Researcher: The target is an ACT domain-containing protein from the Sinorhizobium/Ensifer group.

Target sequence: MRYTVESDDLENILSRLLDVMRRLGVSVSKLAVEVDGGQARLDIDVSSASHAVSNTLRERIAQIAGTQPAQDLEHGGCAAVS

Starting minibinder: SIIIEKEIENGELHSAIKKEFLELLAEIPPSSRPITREIRLRSKDPKLVLFVYVRREGSKKYVEINIYREEELNQ

Backbone model:
């Protein structure tokens, strides 16, 4: 399962994301960052999450100020109805 | 490639990942070619290995960390 967020404050967003995943007991399998001109894009893959945990994680990520976690839920070409 | 081994204190895995990410992002490669670095962070329970990939092209910086359990790498 993959989440993508954008931010102009990489340290803050990285710290908040990792904290959410730690509190939910979600294991991070991949973390990637691209920085260009002061803007950062983070891609986070998590391993083995139940449907309920995945929904909670998505909601918690959406509550982080300055993020857009729902813009590409899986990878830019897939429209999920749920 | 360069392999760097580092042990993680109990309960600090996420802080260690954040620290390594920020340090690698601040580093400027001598060229625009991708540089691959392997950092192995160890925890006694569970045992984890982190593979780090760093790339810089012009003004763009890219850092990627892949996290595996040691048993996944041997199987």

Modeller: Structures and outcomes alike come from computer prediction, with nothing measured in a lab.

Researcher: The first step is S59K, at a binder loop serine that grazes target Val35 and Asp36. What happens?

Modeller: It ranks about level with the start, which remains the reference, our best design so far. Lysine only brushes those residues and target Gly37.

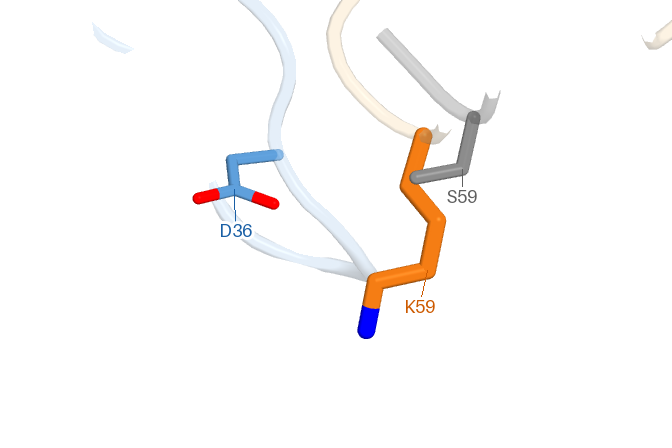
S59K beside target Asp36, with the old side chain gray, the new one orange and target residues blue. In every panel, a dashed line is a polar contact in that particular model; a bond that most other predictions lack is treated as absent in the text.

Researcher: What about Y62N? This tyrosine, on binder strand 4, rests against target Ala32 and Glu34.

Modeller: Predicted affinity hardly moves. Asparagine keeps only the Glu34 contact, so covering Ala32 from here seems dispensable.

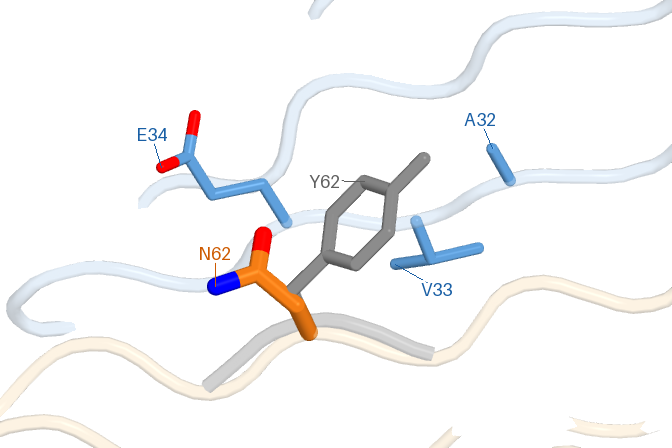
Y62N with target Ala32, Val33 and Glu34.

Researcher: On the same strand, N66T replaces an asparagine that skims target Ser29 and Lys30.

Modeller: That ranks better and becomes the reference. The contacts stay faint and don't explain it, but threonine's branched side chain favors strands and may steady this one.

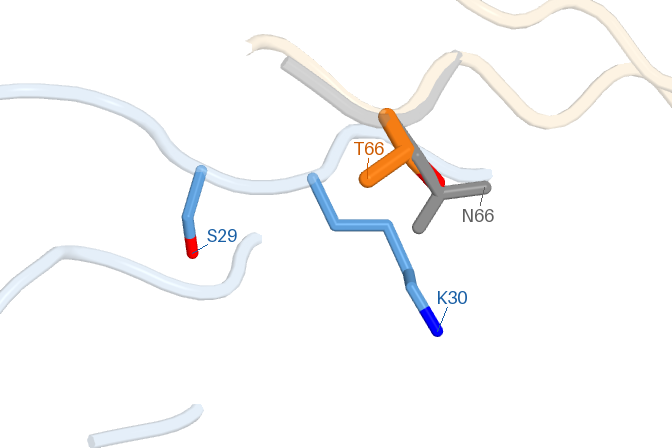
N66T near target Ser29 and Lys30.

Researcher: And H14M with K61D? His14, on the binder's helix, lies against target Leu18 and Arg22, while Lys61 pairs its backbone with target Val35.

Modeller: The ranking is much the same, so neither is kept. Met14 retains the Arg22 contact, and Asp61 keeps the backbone hydrogen bond, which needs no particular side chain.

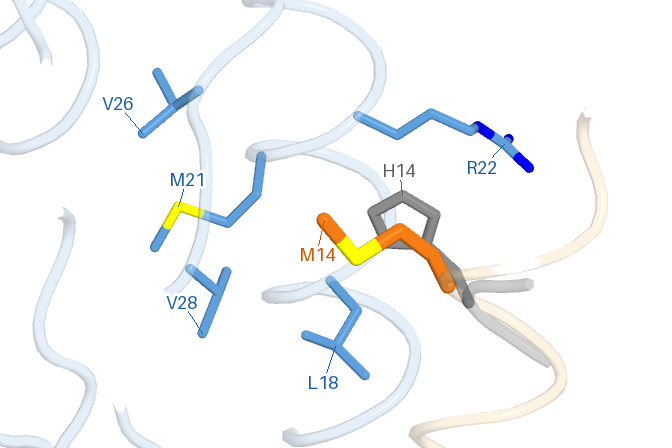
H14M with target Leu18, Met21 and Arg22.

Researcher: L25K comes with K61A. The binder's helical Leu25 touches target Leu10, and Lys61 bonds to target Val35.

Modeller: This pair is predicted to bind worse and is dropped. Ala61 keeps the backbone bond, but Lys25 has no stable contact. Binder Leu22 also loses target Leu14, while binder Ile17 gains target Leu18. Putting a charge beside a nonpolar patch is the likelier cause, though neither change is tested alone.

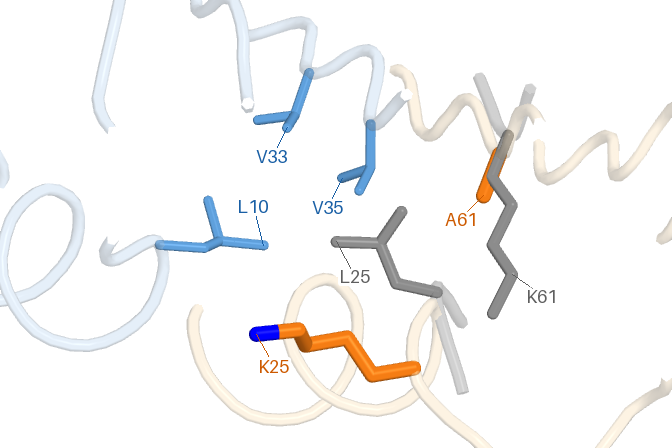
L25K and K61A with target Leu10, Val33 and Val35.

Researcher: How does E64Y fare? Binder Glu64 sits against target Lys30 and Ala32, forming a salt bridge with the lysine.

Modeller: Predicted affinity decreases, so Glu64 stays. Tyrosine touches Ala32 but loses Lys30, and binder Tyr62 comes off Ala32. The lost charge pairing and disturbed packing may both contribute.

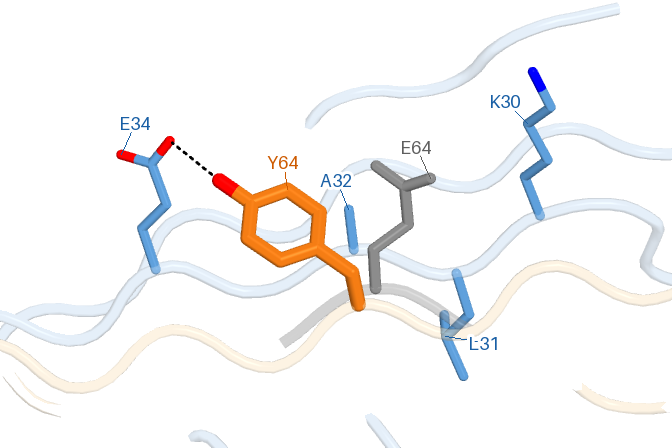
E64Y with target Lys30, Ala32 and Glu34.

Researcher: Y62W enlarges the binder ring lying over target Ala32 and Glu34.

Modeller: It ranks about the same, and the reference stands. Tryptophan reaches target Val33 as well, but the extra coverage apparently adds little.

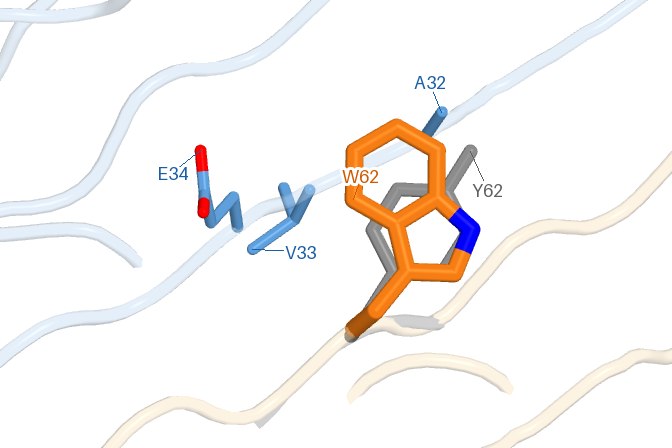
Y62W with target Ala32, Val33 and Glu34, the old binder overlaid on the new pose.

Researcher: Back on the helix, what does L22F do? Leu22 contacts target Glu11 and Leu14.

Modeller: Predicted binding is similar, so leucine stays. Phenylalanine keeps both contacts and adds target Leu10, suggesting room for either hydrophobic side chain.

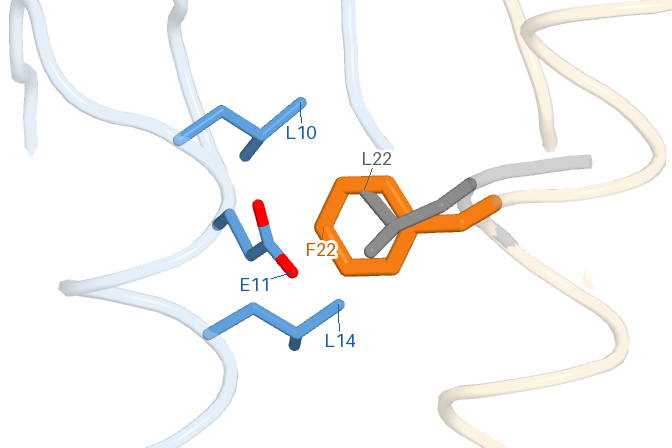
L22F with target Leu10, Glu11 and Leu14.

Researcher: Next door is F21M. Phe21 nestles against Leu14 on the target's helix and Leu31, Ala32 and Val33 on its strand.

Modeller: Predicted affinity increases, making this the reference. Methionine keeps all but Ala32, and binder Leu25 now meets target Val33. A flexible chain may fit this hydrophobic surface more easily than a rigid ring. Binder Glu64 loses its salt bridge, so that bridge seems inessential.

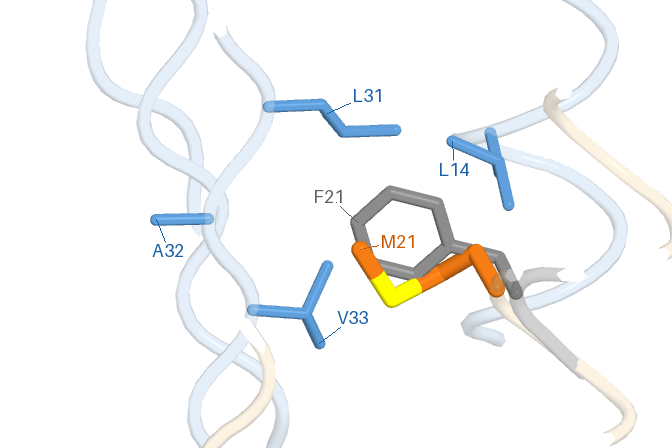
F21M with target Leu14, Leu31, Ala32 and Val33.

Researcher: Then I67N, on strand 4? Ile67 leans on target Val28 and Ser29 and pairs with the latter's backbone.

Modeller: It ranks worse and is set aside. Asparagine keeps the pairing and hydrogen-bonds to Val28's backbone, while binder His14 gains contact with target Met21 and a bond to target Val26's backbone. These additions apparently cannot replace isoleucine's nonpolar packing.

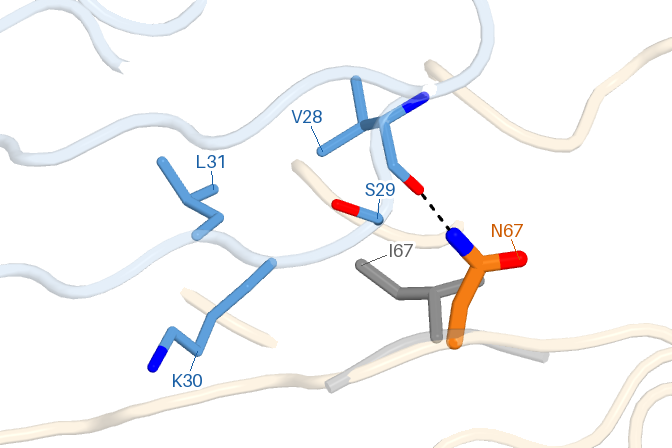
I67N with target Val28, Ser29 and Lys30.

Researcher: Y68K alters the neighboring binder tyrosine, which has no lasting contact with the target.

Modeller: The ranking holds steady, as does the reference. Lysine makes no lasting contact either, which probably explains it.

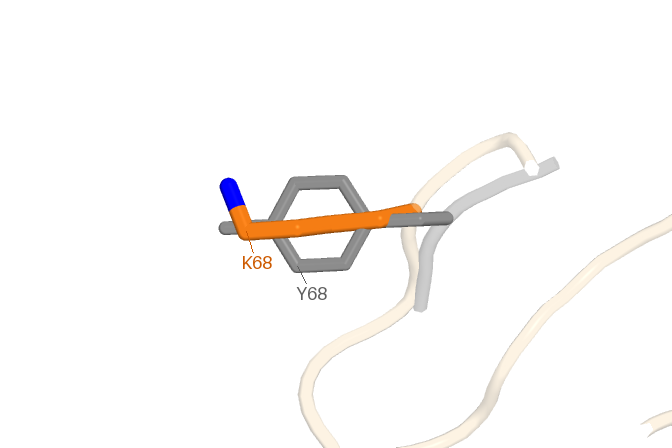
Y68K, with no target residue near enough to draw.

Researcher: What about H14E, where the binder's histidine meets target Leu18 and Arg22?

Modeller: It is predicted to bind about equally and isn't kept. Glutamate touches both residues, but no salt bridge with the arginine appears despite their opposite charges.

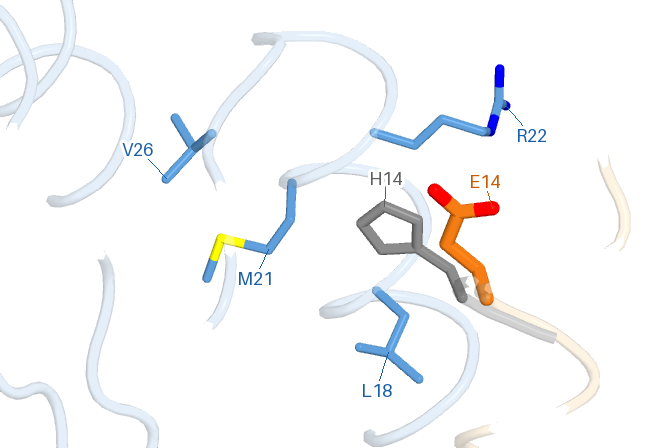
H14E with target Leu18, Met21 and Arg22.

Researcher: Y62H puts a smaller ring where the binder's tyrosine covers target Ala32 and Glu34.

Modeller: There is no real shift in rank, so tyrosine remains. Histidine only grazes target Ala32 through Glu34, and binder Glu64 regains its bridge to target Lys30. With asparagine and tryptophan also tolerated, position 62 looks undemanding.

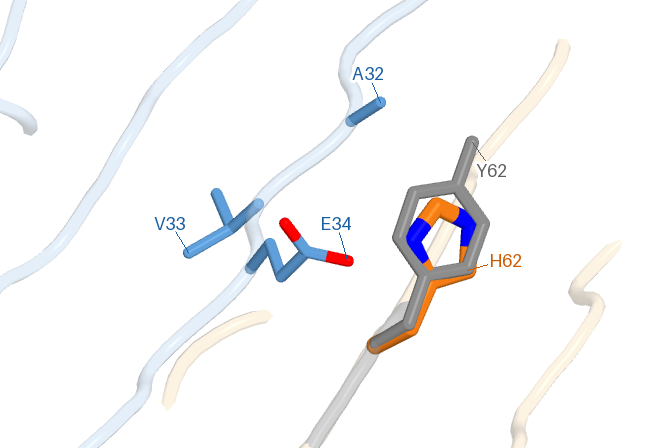
Y62H with target Ala32, Val33 and Glu34.

Researcher: And E12Q with I17V? The binder's loop residue Glu12 has no steady partner on the target, and its helical Ile17 just reaches target Leu31.

Modeller: Predicted affinity is essentially unchanged, and neither carries forward. Gln12 stays clear and Val17 still skims Leu31, so both seem peripheral.

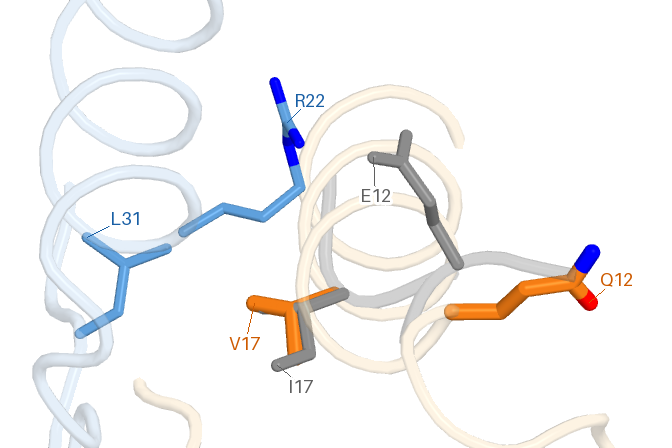
E12Q and I17V with target Arg22 and Leu31.

Researcher: The next step combines P46E in a binder loop with L48Y on strand 3. Neither old residue consistently touches the target.

Modeller: Together they rank better, giving a new reference. Neither new residue engages the target, so contacts don't explain it. An effect on the binder's own fold is possible, and the credit can't be divided.

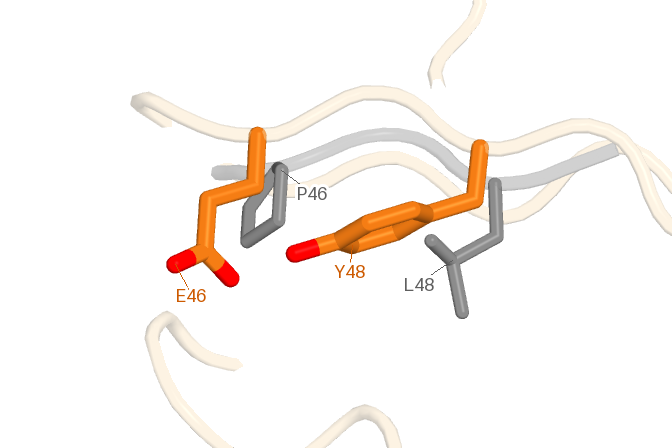
P46E and L48Y, with no target residue near enough to draw.

Researcher: How about K60R, on strand 4, where lysine lies against target Asp36?

Modeller: It ranks alongside the reference, which stays. Arginine preserves both the positive charge and the contact.

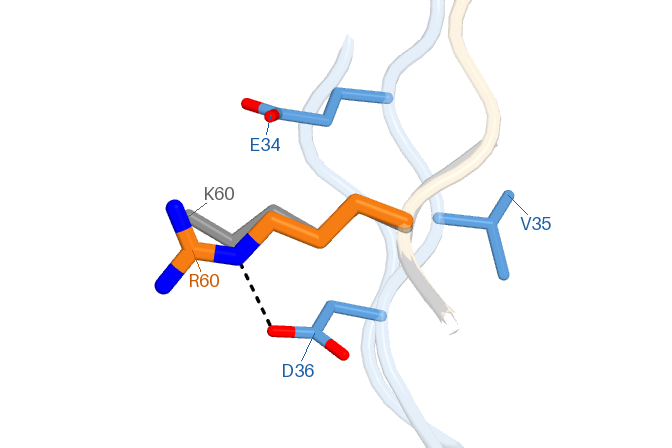
K60R with target Glu34, Val35 and Asp36.

Researcher: K60E reverses that charge beside target Asp36, together with I65F, where the binder's isoleucine pairs its backbone with target Leu31.

Modeller: Predicted binding is about the same, so neither is adopted. Glu60 still touches Asp36, close to the like charges of that residue and target Glu34, and Phe65 keeps the backbone bond. Charge here may matter little, though the changes could offset each other.

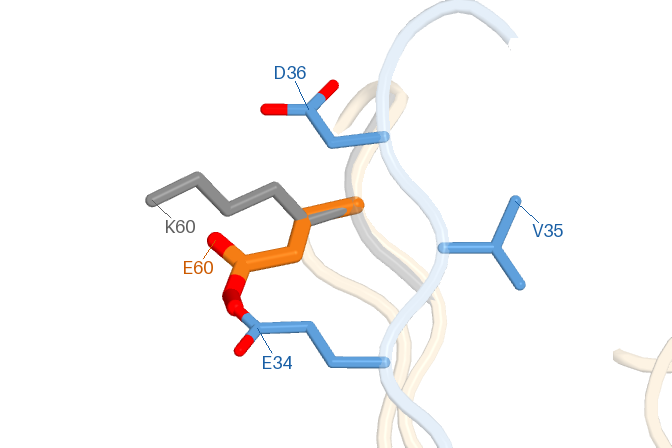
K60E with target Glu34, Val35 and Asp36.

Researcher: Which design is best overall?

Modeller: The one carrying F21M, P46E, L48Y and N66T. It ranks far better than the start, and its interface is predicted with confidence.

Final sequence: SIIIEKEIENGELHSAIKKEMLELLAEIPPSSRPITREIRLRSKDEKYVLFVYVRREGSKKYVEITIYREEELNQ

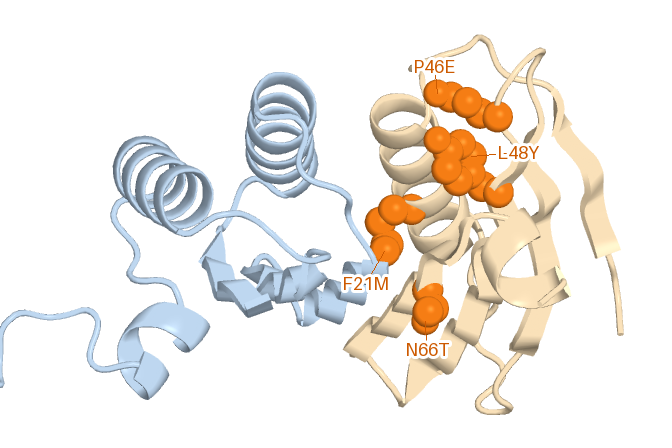
The final complex, with the target pale blue, the binder pale orange and side chains that differ from the start as orange spheres.

Researcher: So what does this target want from a binder?

Modeller: The predictions favor a strand running along the target's own, with binder Lys61, Val63, Ile65 and Ile67 making backbone hydrogen bonds to target Val35, Val33, Leu31 and Ser29. That binder strand does best with nonpolar isoleucine at 67, strand-friendly threonine at 66, and glutamate rather than tyrosine at 64, beside target Lys30.

They also favor a helix with a hydrophobic face. Flexible methionine at 21, with leucines at 22 and 25, covers target Leu10, Leu14, Leu31, Val33 and Val35. At the edges, binder His14, Lys18 and Ser59 hydrogen-bond to the target's Val26 backbone, Ser15 and Asp36, respectively. Away from the interface, binder Glu46 and Tyr48 are favored as a pair.

Binder positions 14, 59, 60 and 62 tolerate the substitutions tried, and extra bulk at 22 or 62 brings no predicted gain. The main thing to avoid is trading nonpolar packing for a polar or charged side chain, at 67 and probably at 25.